# A minibinder for a TrmB domain protein, one side chain at a time

Our target is an archaeal transcription regulator TrmB N-terminal domain-containing protein.

Target sequence: MVSMEQVENDMARELMVSMDVIKVYMLLIRKGMLNAREIADELKIDISKVNDALSNLLRDGACIEINGRYEALNPRFAVTNMYRMLCLRMNREVKRNERIDGIASILEKVYDDARR

Starting binder: MTEEERKELRRLFSKAYKAQKSFAEAGELDLSDIRFAKETIKEVAKKYGPEAKPIADEFLKLIEELQ

Co-folded model of the target and the binder:
């Protein structure tokens, strides 16, 4: 069993994204729809860093934006998309990665619990 | 629903399809993942409203054909 901090660190490493991207995604799966200012206030980081993280998540298909609010997509869907996009950017074969699948499963539970 | 919203929705659903297609081509298709991908497409389409349904149906059919 691994801590959530370790899962987040592993996610940032495996997807080659900043911790800001991971922290924004994690906040959205826990809190639901938020606008950029609400995210910045909650995480206590600059809104410019929040906007950069949101741009990454949108580009990779990990969240959606509706009426200025952002919502995380289910981790089985989102993390898989992010990983495939990384593989394409790095010119890697797109095939299953056991670490990524494990991360997605852990985060799906967090996502589902938040929606109960 | 604007034309830009339609384009973005198609781009999102295409990512889902291409991810599953890539796994299928590698011999790694997982029926559980297929079910989750289809459920996510349906949920997203509902948030955009009824005009998103034809777009969702298009990609649901494509994903179903991977099986």
């Amino acid at each position: 069993m691994v801590s959530m901090e370790q899962v987040e660190n592993d996610m940032a490493r495996e997807l080659m994204v900043s911790m800001d991207v991971i922290k924004v995604y994690m906040l959205l799966i826990r809190k639901g729809m938020l606008n950029a200012r609400e995210i910045a206030d909650e995480l206590k980081i600059d809104i410019s860093k929040v906007n950069d993280a949101l741009s990454n998540l949108l580009r990779d298909g990990a969240c959606i934006e509706i009426n200025g609010r952002y919502e995380a997509l289910n981790p089985r869907f989102a993390v898989t998309n992010m990983y495939r996009m990384l593989c394409l950017r790095m010119n890697r074969e797109v095939k299953r990665n056991e670490r990524i699948d494990g991360i997605a499963s852990i985060l799906e539970k967090v996502y589902d619990d938040a929606r109960r | 629903m604007t034309e830009e919203e339609r384009k973005e929705l198609r781009r999102l659903f295409s990512k889902a399809y291409k991810a599953q297609k890539s796994f299928a081509e590698a011999g790694e298709l997982d029926l559980s993942d297929i079910r989750f991908a289809k459920e996510t497409i349906k949920e997203v389409a509902k948030k955009y409203g009824p005009e998103a349904k034809p777009i969702a149906d298009e990609f649901l059919k494509l994903i179903e054909e991977l099986q």

Every structure and outcome here is predicted rather than measured, and real binding may differ.

## Helix 2 and the target's E71

In round 1 we change the binder's A to R at position 37 and K to P at position 47; predicted affinity falls far below that of our reference, the starting design. A37 had only grazed the target's F77, while K47 formed a salt bridge with its E71. The variant cannot be placed reliably. Proline removes a charge and may disrupt helix 2, but either replacement could be responsible.

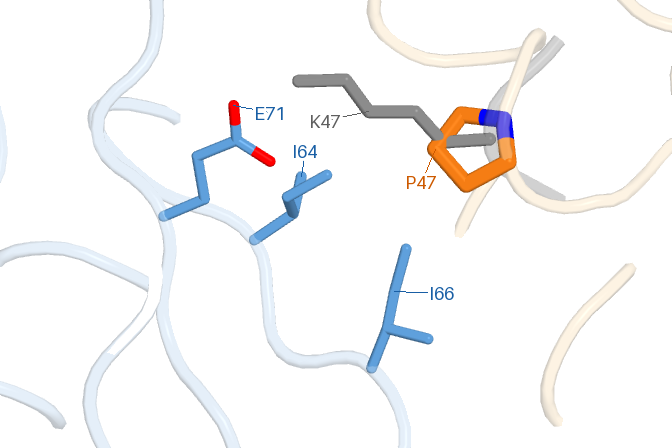
K to P at position 47, overlaid on the earlier pose near target I64, I66 and E71, with the old side chain gray, the new one orange and target residues blue. Only one of the repeated predictions is pictured each time, with dashes for its possible hydrogen bonds; the text goes by what most predictions agree on, which may be fewer bonds.

Round 2, F to V at position 23 with K to I at position 47, seems to hurt predicted binding badly. The binder gives up a ring that lay against the target's T80, K95 and R96, along with the charge that paired with E71. Again no dependable pose emerges, and we cannot divide the blame.

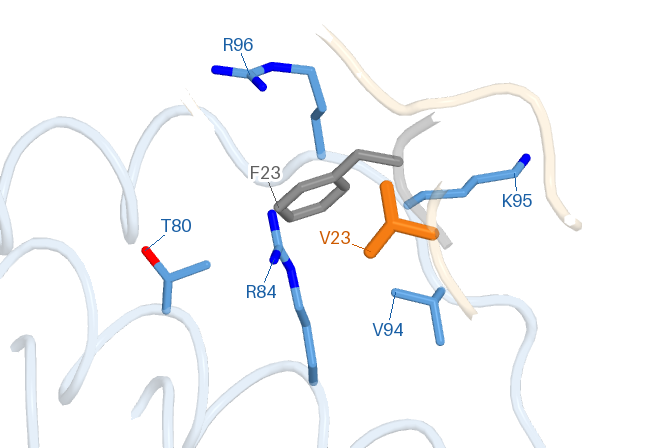
F to V at position 23, with target T80, K95 and R96.

## The loop and helix 1

In round 3, E to V at position 28 and V to I at position 44 weaken the modelled association relative to the reference. In the binder's loop, E28 touched the target's K95 and hydrogen-bonded to the backbone of R96. Valine still meets R96, but its side chain cannot make that bond. I44 gains contact with the target's L73 and F77, so added packing does not guarantee progress.

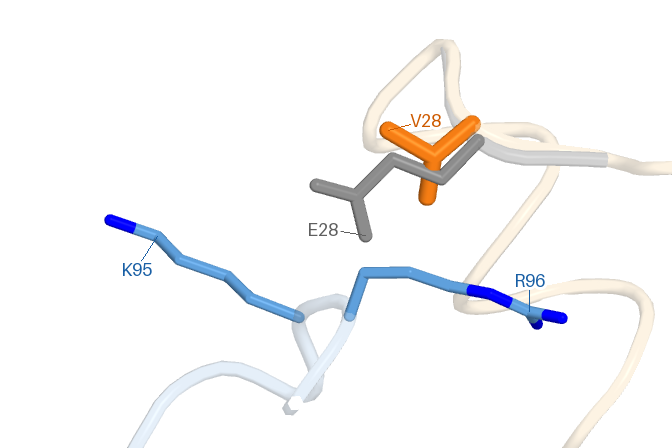
E to V at position 28, beside target K95 and R96.

Introduced in round 4, K to I at position 15 and K to Q at position 18 are neutral for predicted binding, and we keep neither. Position 15 loses its hydrogen bond to the target's R59 backbone and sits against N81 and M85, while Q18 stays on the target's R84. The binder's R11 now bonds to the backbone of target L58 and R59, which may compensate.

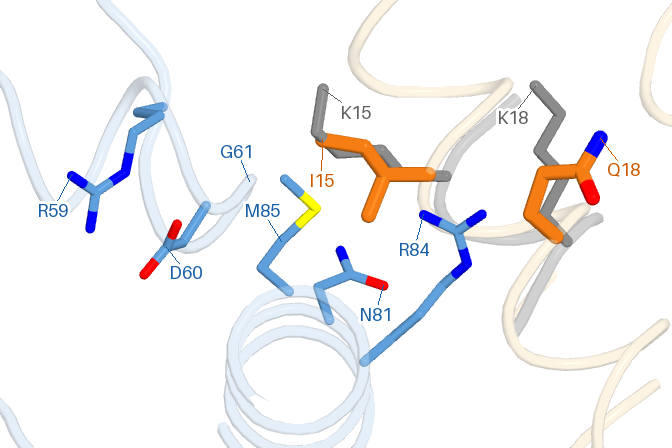
K to I at position 15 and K to Q at position 18, with target R59, N81, R84 and M85.

## Around the target's R76, F77 and R96

Round 5 changes D to Q at position 33 and T to F at position 40; computed affinity drops steeply. D33 formed salt bridges with the target's R76 and R96, which neutral glutamine hardly reaches, and the binder's S32 loses its hydrogen bond to R76. F40 lies against the target's L73 and F77. The lost polar contacts are plausible culprits, though the ring's bulk may also matter.

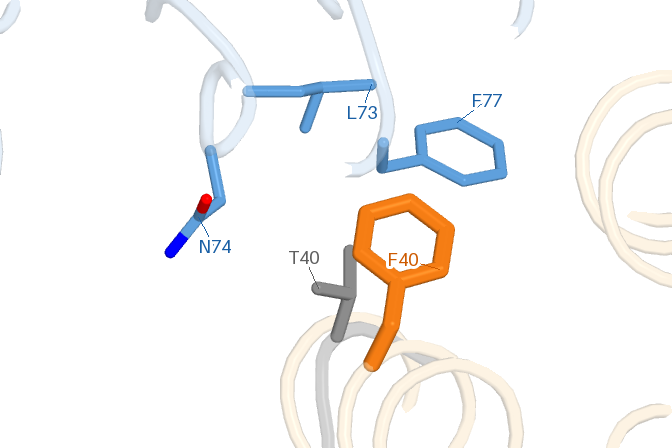
T to F at position 40, near target L73, N74 and F77.

Round 6, T to S at position 40 alone, appears to hurt in the prediction. Both side chains touch the target's F77, so the contacts do not explain it. Perhaps threonine's extra methyl group fits the ring more snugly.

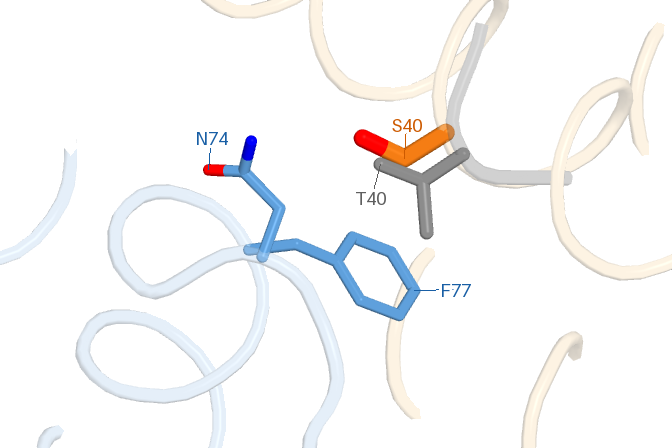
T to S at position 40, with target N74 and F77.

In round 7, K to L at position 18 and F to R at position 23 leave the predicted association about level with the reference, which stays. L18 maintains contact with the target's R84. R23 gives up the ring's packing and puts a positive charge near the target's R96. That looks costly, but the binder's F36 also shifts from target E108 to N74 and F77, and the effects may cancel.

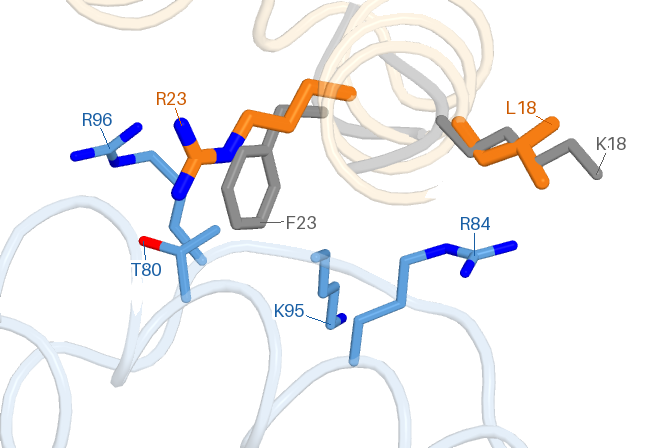
F to R at position 23 and K to L at position 18, with target T80, R84, K95 and R96.

Introduced in round 8, D to W at position 33 and K to M at position 47 are a large setback for predicted binding. Both remove charges that formed salt bridges, with the target's R76 and R96 and with its E71 respectively. Without a trustworthy pose, we cannot say what either new side chain does.

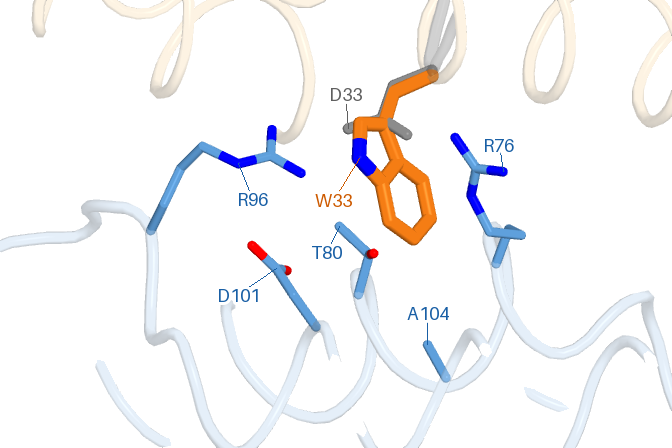
D to W at position 33, overlaid on the earlier pose near target R76, R96, D101 and A104.

Round 9 changes only E to R at position 28; expected affinity falls sharply. Arginine still rests against the target's R96, but the backbone hydrogen bond and the K95 contact are gone. Both target residues are basic, so a positive side chain probably suits this spot much less than an acidic one.

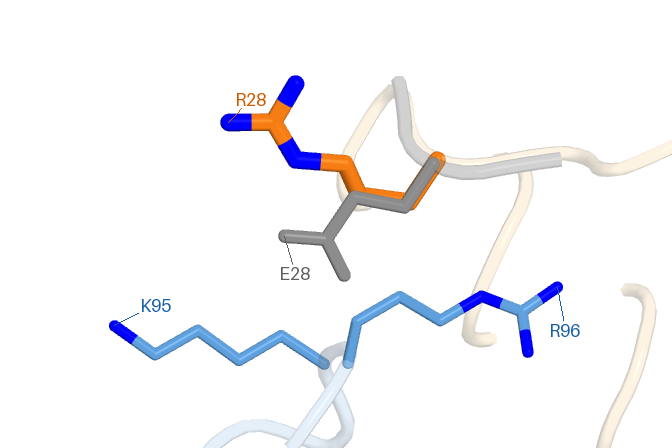
E to R at position 28, beside target K95 and R96.

## Helix 1 and the target's R59 and R84

Round 10, K to Q at position 18 with E to Q at position 43, seems to help predicted binding, and both carry forward into a new reference. Q18 touches the target's R84 as lysine did. Position 43 goes from brushing the target's Y111 to having no stable partner. Each replacement removes a charge, but the contacts offer no clear explanation.

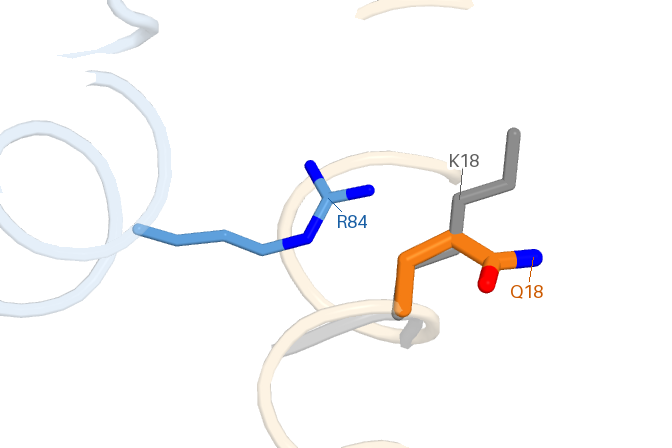
K to Q at position 18, next to target R84.

Relative to this reference, round 11's E in place of K at position 15 weakens the modelled association. Lysine donated a hydrogen bond to the target's R59 backbone and lay against D60. Glutamate cannot donate that bond and only skims the site. The binder's R11 steps in, as in round 4, so the additional cost may come from placing a negative charge near the target's D60.

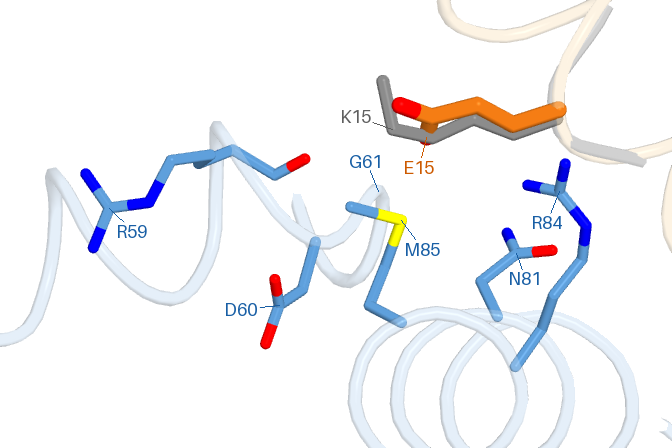
K to E at position 15, with target R59, D60 and M85.

Introduced in round 12, Q to E at position 18 and V to P at position 44 are a major setback for computed binding. E18 gains a salt bridge with the target's R84, and Q43 finds new backbone partners. But position 44 slips from the target's I64, K47 loses its bridge to target E71, and Y48 leaves target I66. Proline probably distorts this end of helix 2.

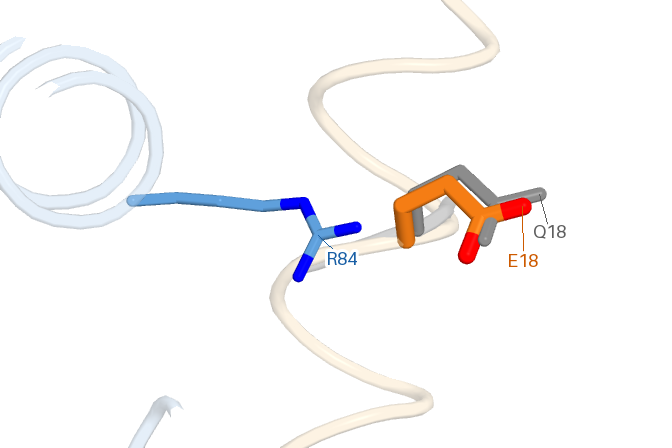
Q to E at position 18, next to target R84.

## The helices facing the target's R76 and R84

Round 13 changes S to Y at position 22 and F to R at position 36; predicted affinity decreases. Y22 keeps the target's V94 and adds R84. R36 stays on the target's R76, reaches N74 and forms a salt bridge with E108. These contacts look attractive and do not account for the decline.

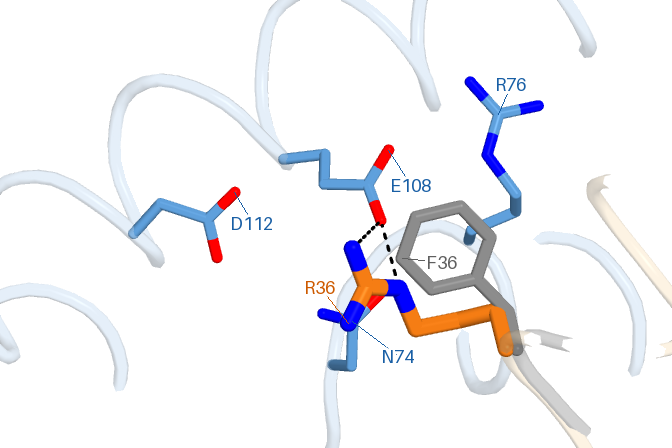
F to R at position 36, with target N74, R76 and E108.

Round 14, F to V at position 36, appears to help in the prediction and joins the reference. Valine keeps the target's R76 and trades E108 for N74. Elsewhere, the binder's K15 and A19 gain contact with target M85 and R84 respectively, and E28 leaves target K95 but adds a hydrogen bond from its own backbone to R96. A smaller side chain may let the whole binder settle better.

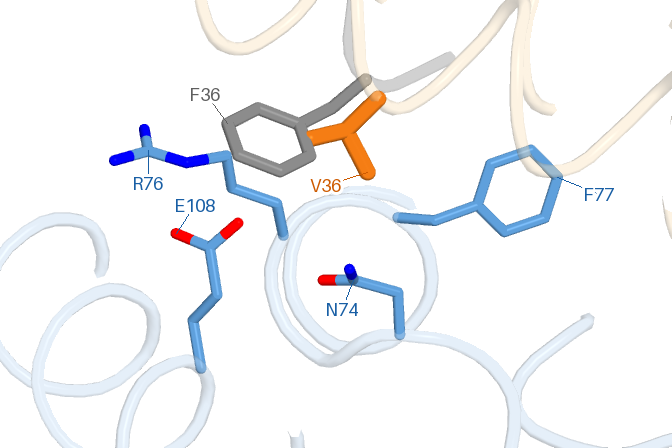
F to V at position 36, with target N74, R76, F77 and E108.

In round 15, Q to K at position 18 leaves the predicted association essentially unchanged from the reference, so glutamine stays. Lysine still lies against the target's R84 despite their like charges. This suggests that position 18 is tolerant, and that round 10's gain may owe something to position 43.

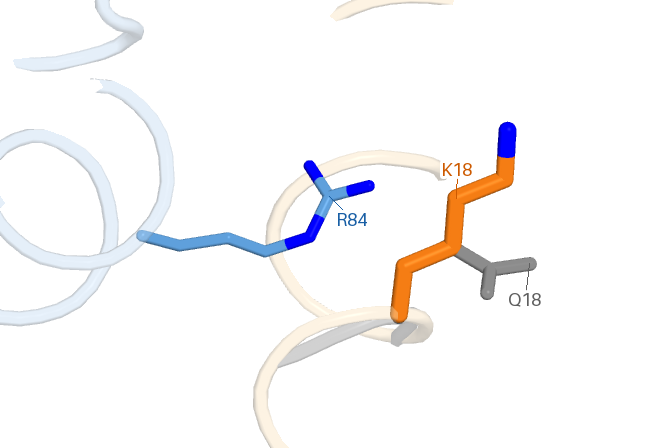
Q to K at position 18, next to target R84.

Introduced in round 16, S to D at position 32 and A to I at position 37 are a severe setback for expected binding. D32 turns a simple contact with the target's R76 into a salt bridge, while I37, like alanine, makes little contact. On helix 1, Q20 gains hydrogen bonds to target N81 and R84, but L12 loses target L73 and F77, and K15 loses target D60. Bulk at position 37 may be displacing that helix.

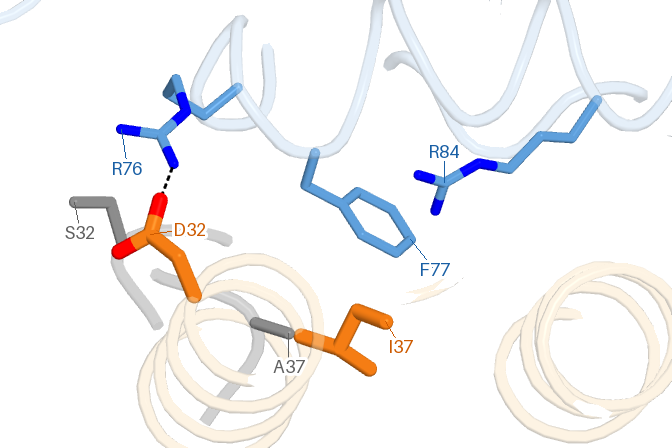
S to D at position 32 and A to I at position 37, with target R76, F77 and R84.

Round 17 changes A to G at position 16 and D to W at position 33; predicted affinity rises, and we keep both. Tryptophan exchanges the salt bridges for broad contact with the target's R76, R96, D101 and A104, and aromatic rings generally sit well against arginine. Glycine largely withdraws from the target's F77, which the binder's A37 now meets, and S32 regains its hydrogen bond to target R76. Neither replacement earns sole credit, but tryptophan's acceptance here casts suspicion on the loss of K47 in round 8.

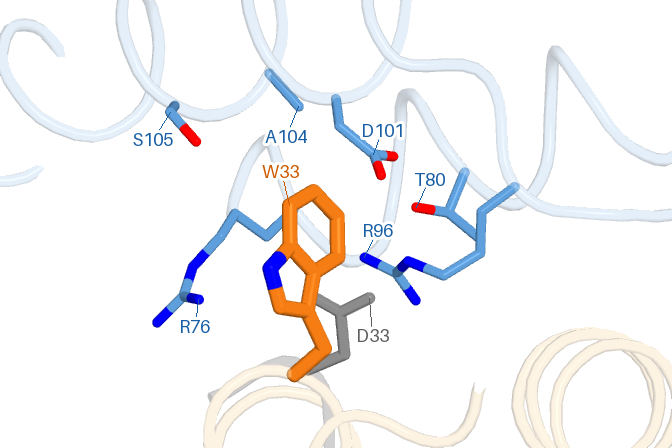
D to W at position 33, with target R76, R96, D101 and A104.

## The whole interface

This brings us to the best design, predicted to bind far better than the start, with a confidently modelled interface. Its new residues are G16, Q18, W33, V36 and Q43.

Final binder: MTEEERKELRRLFSKGYQAQKSFAEAGELDLSWIRVAKETIKQVAKKYGPEAKPIADEFLKLIEELQ

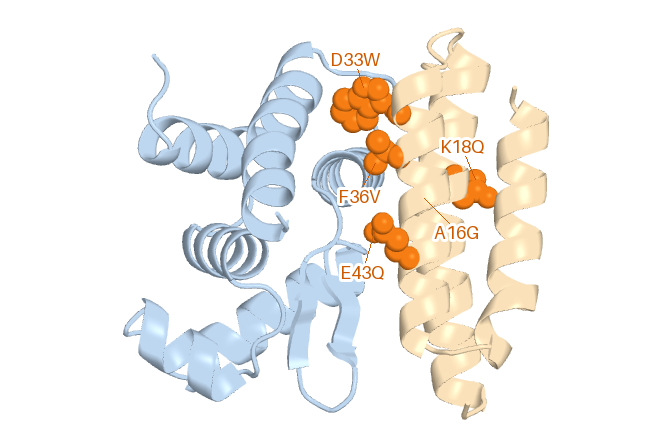
The final complex, with the target pale blue, the binder pale orange and side chains that differ from the start as orange spheres.

So what does this target want? The predictions favor a close-fitting center over its L73 and F77, supplied by the binder's L12, a small A37, and threonine rather than serine at position 40. Beside the target's R76, they favor compact valine at position 36, a hydrogen-bonding S32, and tryptophan at position 33, at least together with G16.

Around that center, they favor K15 at the target's R59 backbone, E28 at its R96 and K47 at its E71, although K47 is never replaced alone. The binder's V44 and Y48 cover the target's I64 and I66. F23 adds packing but appears replaceable in one pairing, and position 18 accepts several side chains.

The predictions argue against reversing the charge at positions 15 or 28 and, less directly, against proline in helix 2 or bulk at position 37. They also caution against chasing salt bridges: each variant seen to gain one fares worse overall, so judge a new contact by what happens to the rest of the interface.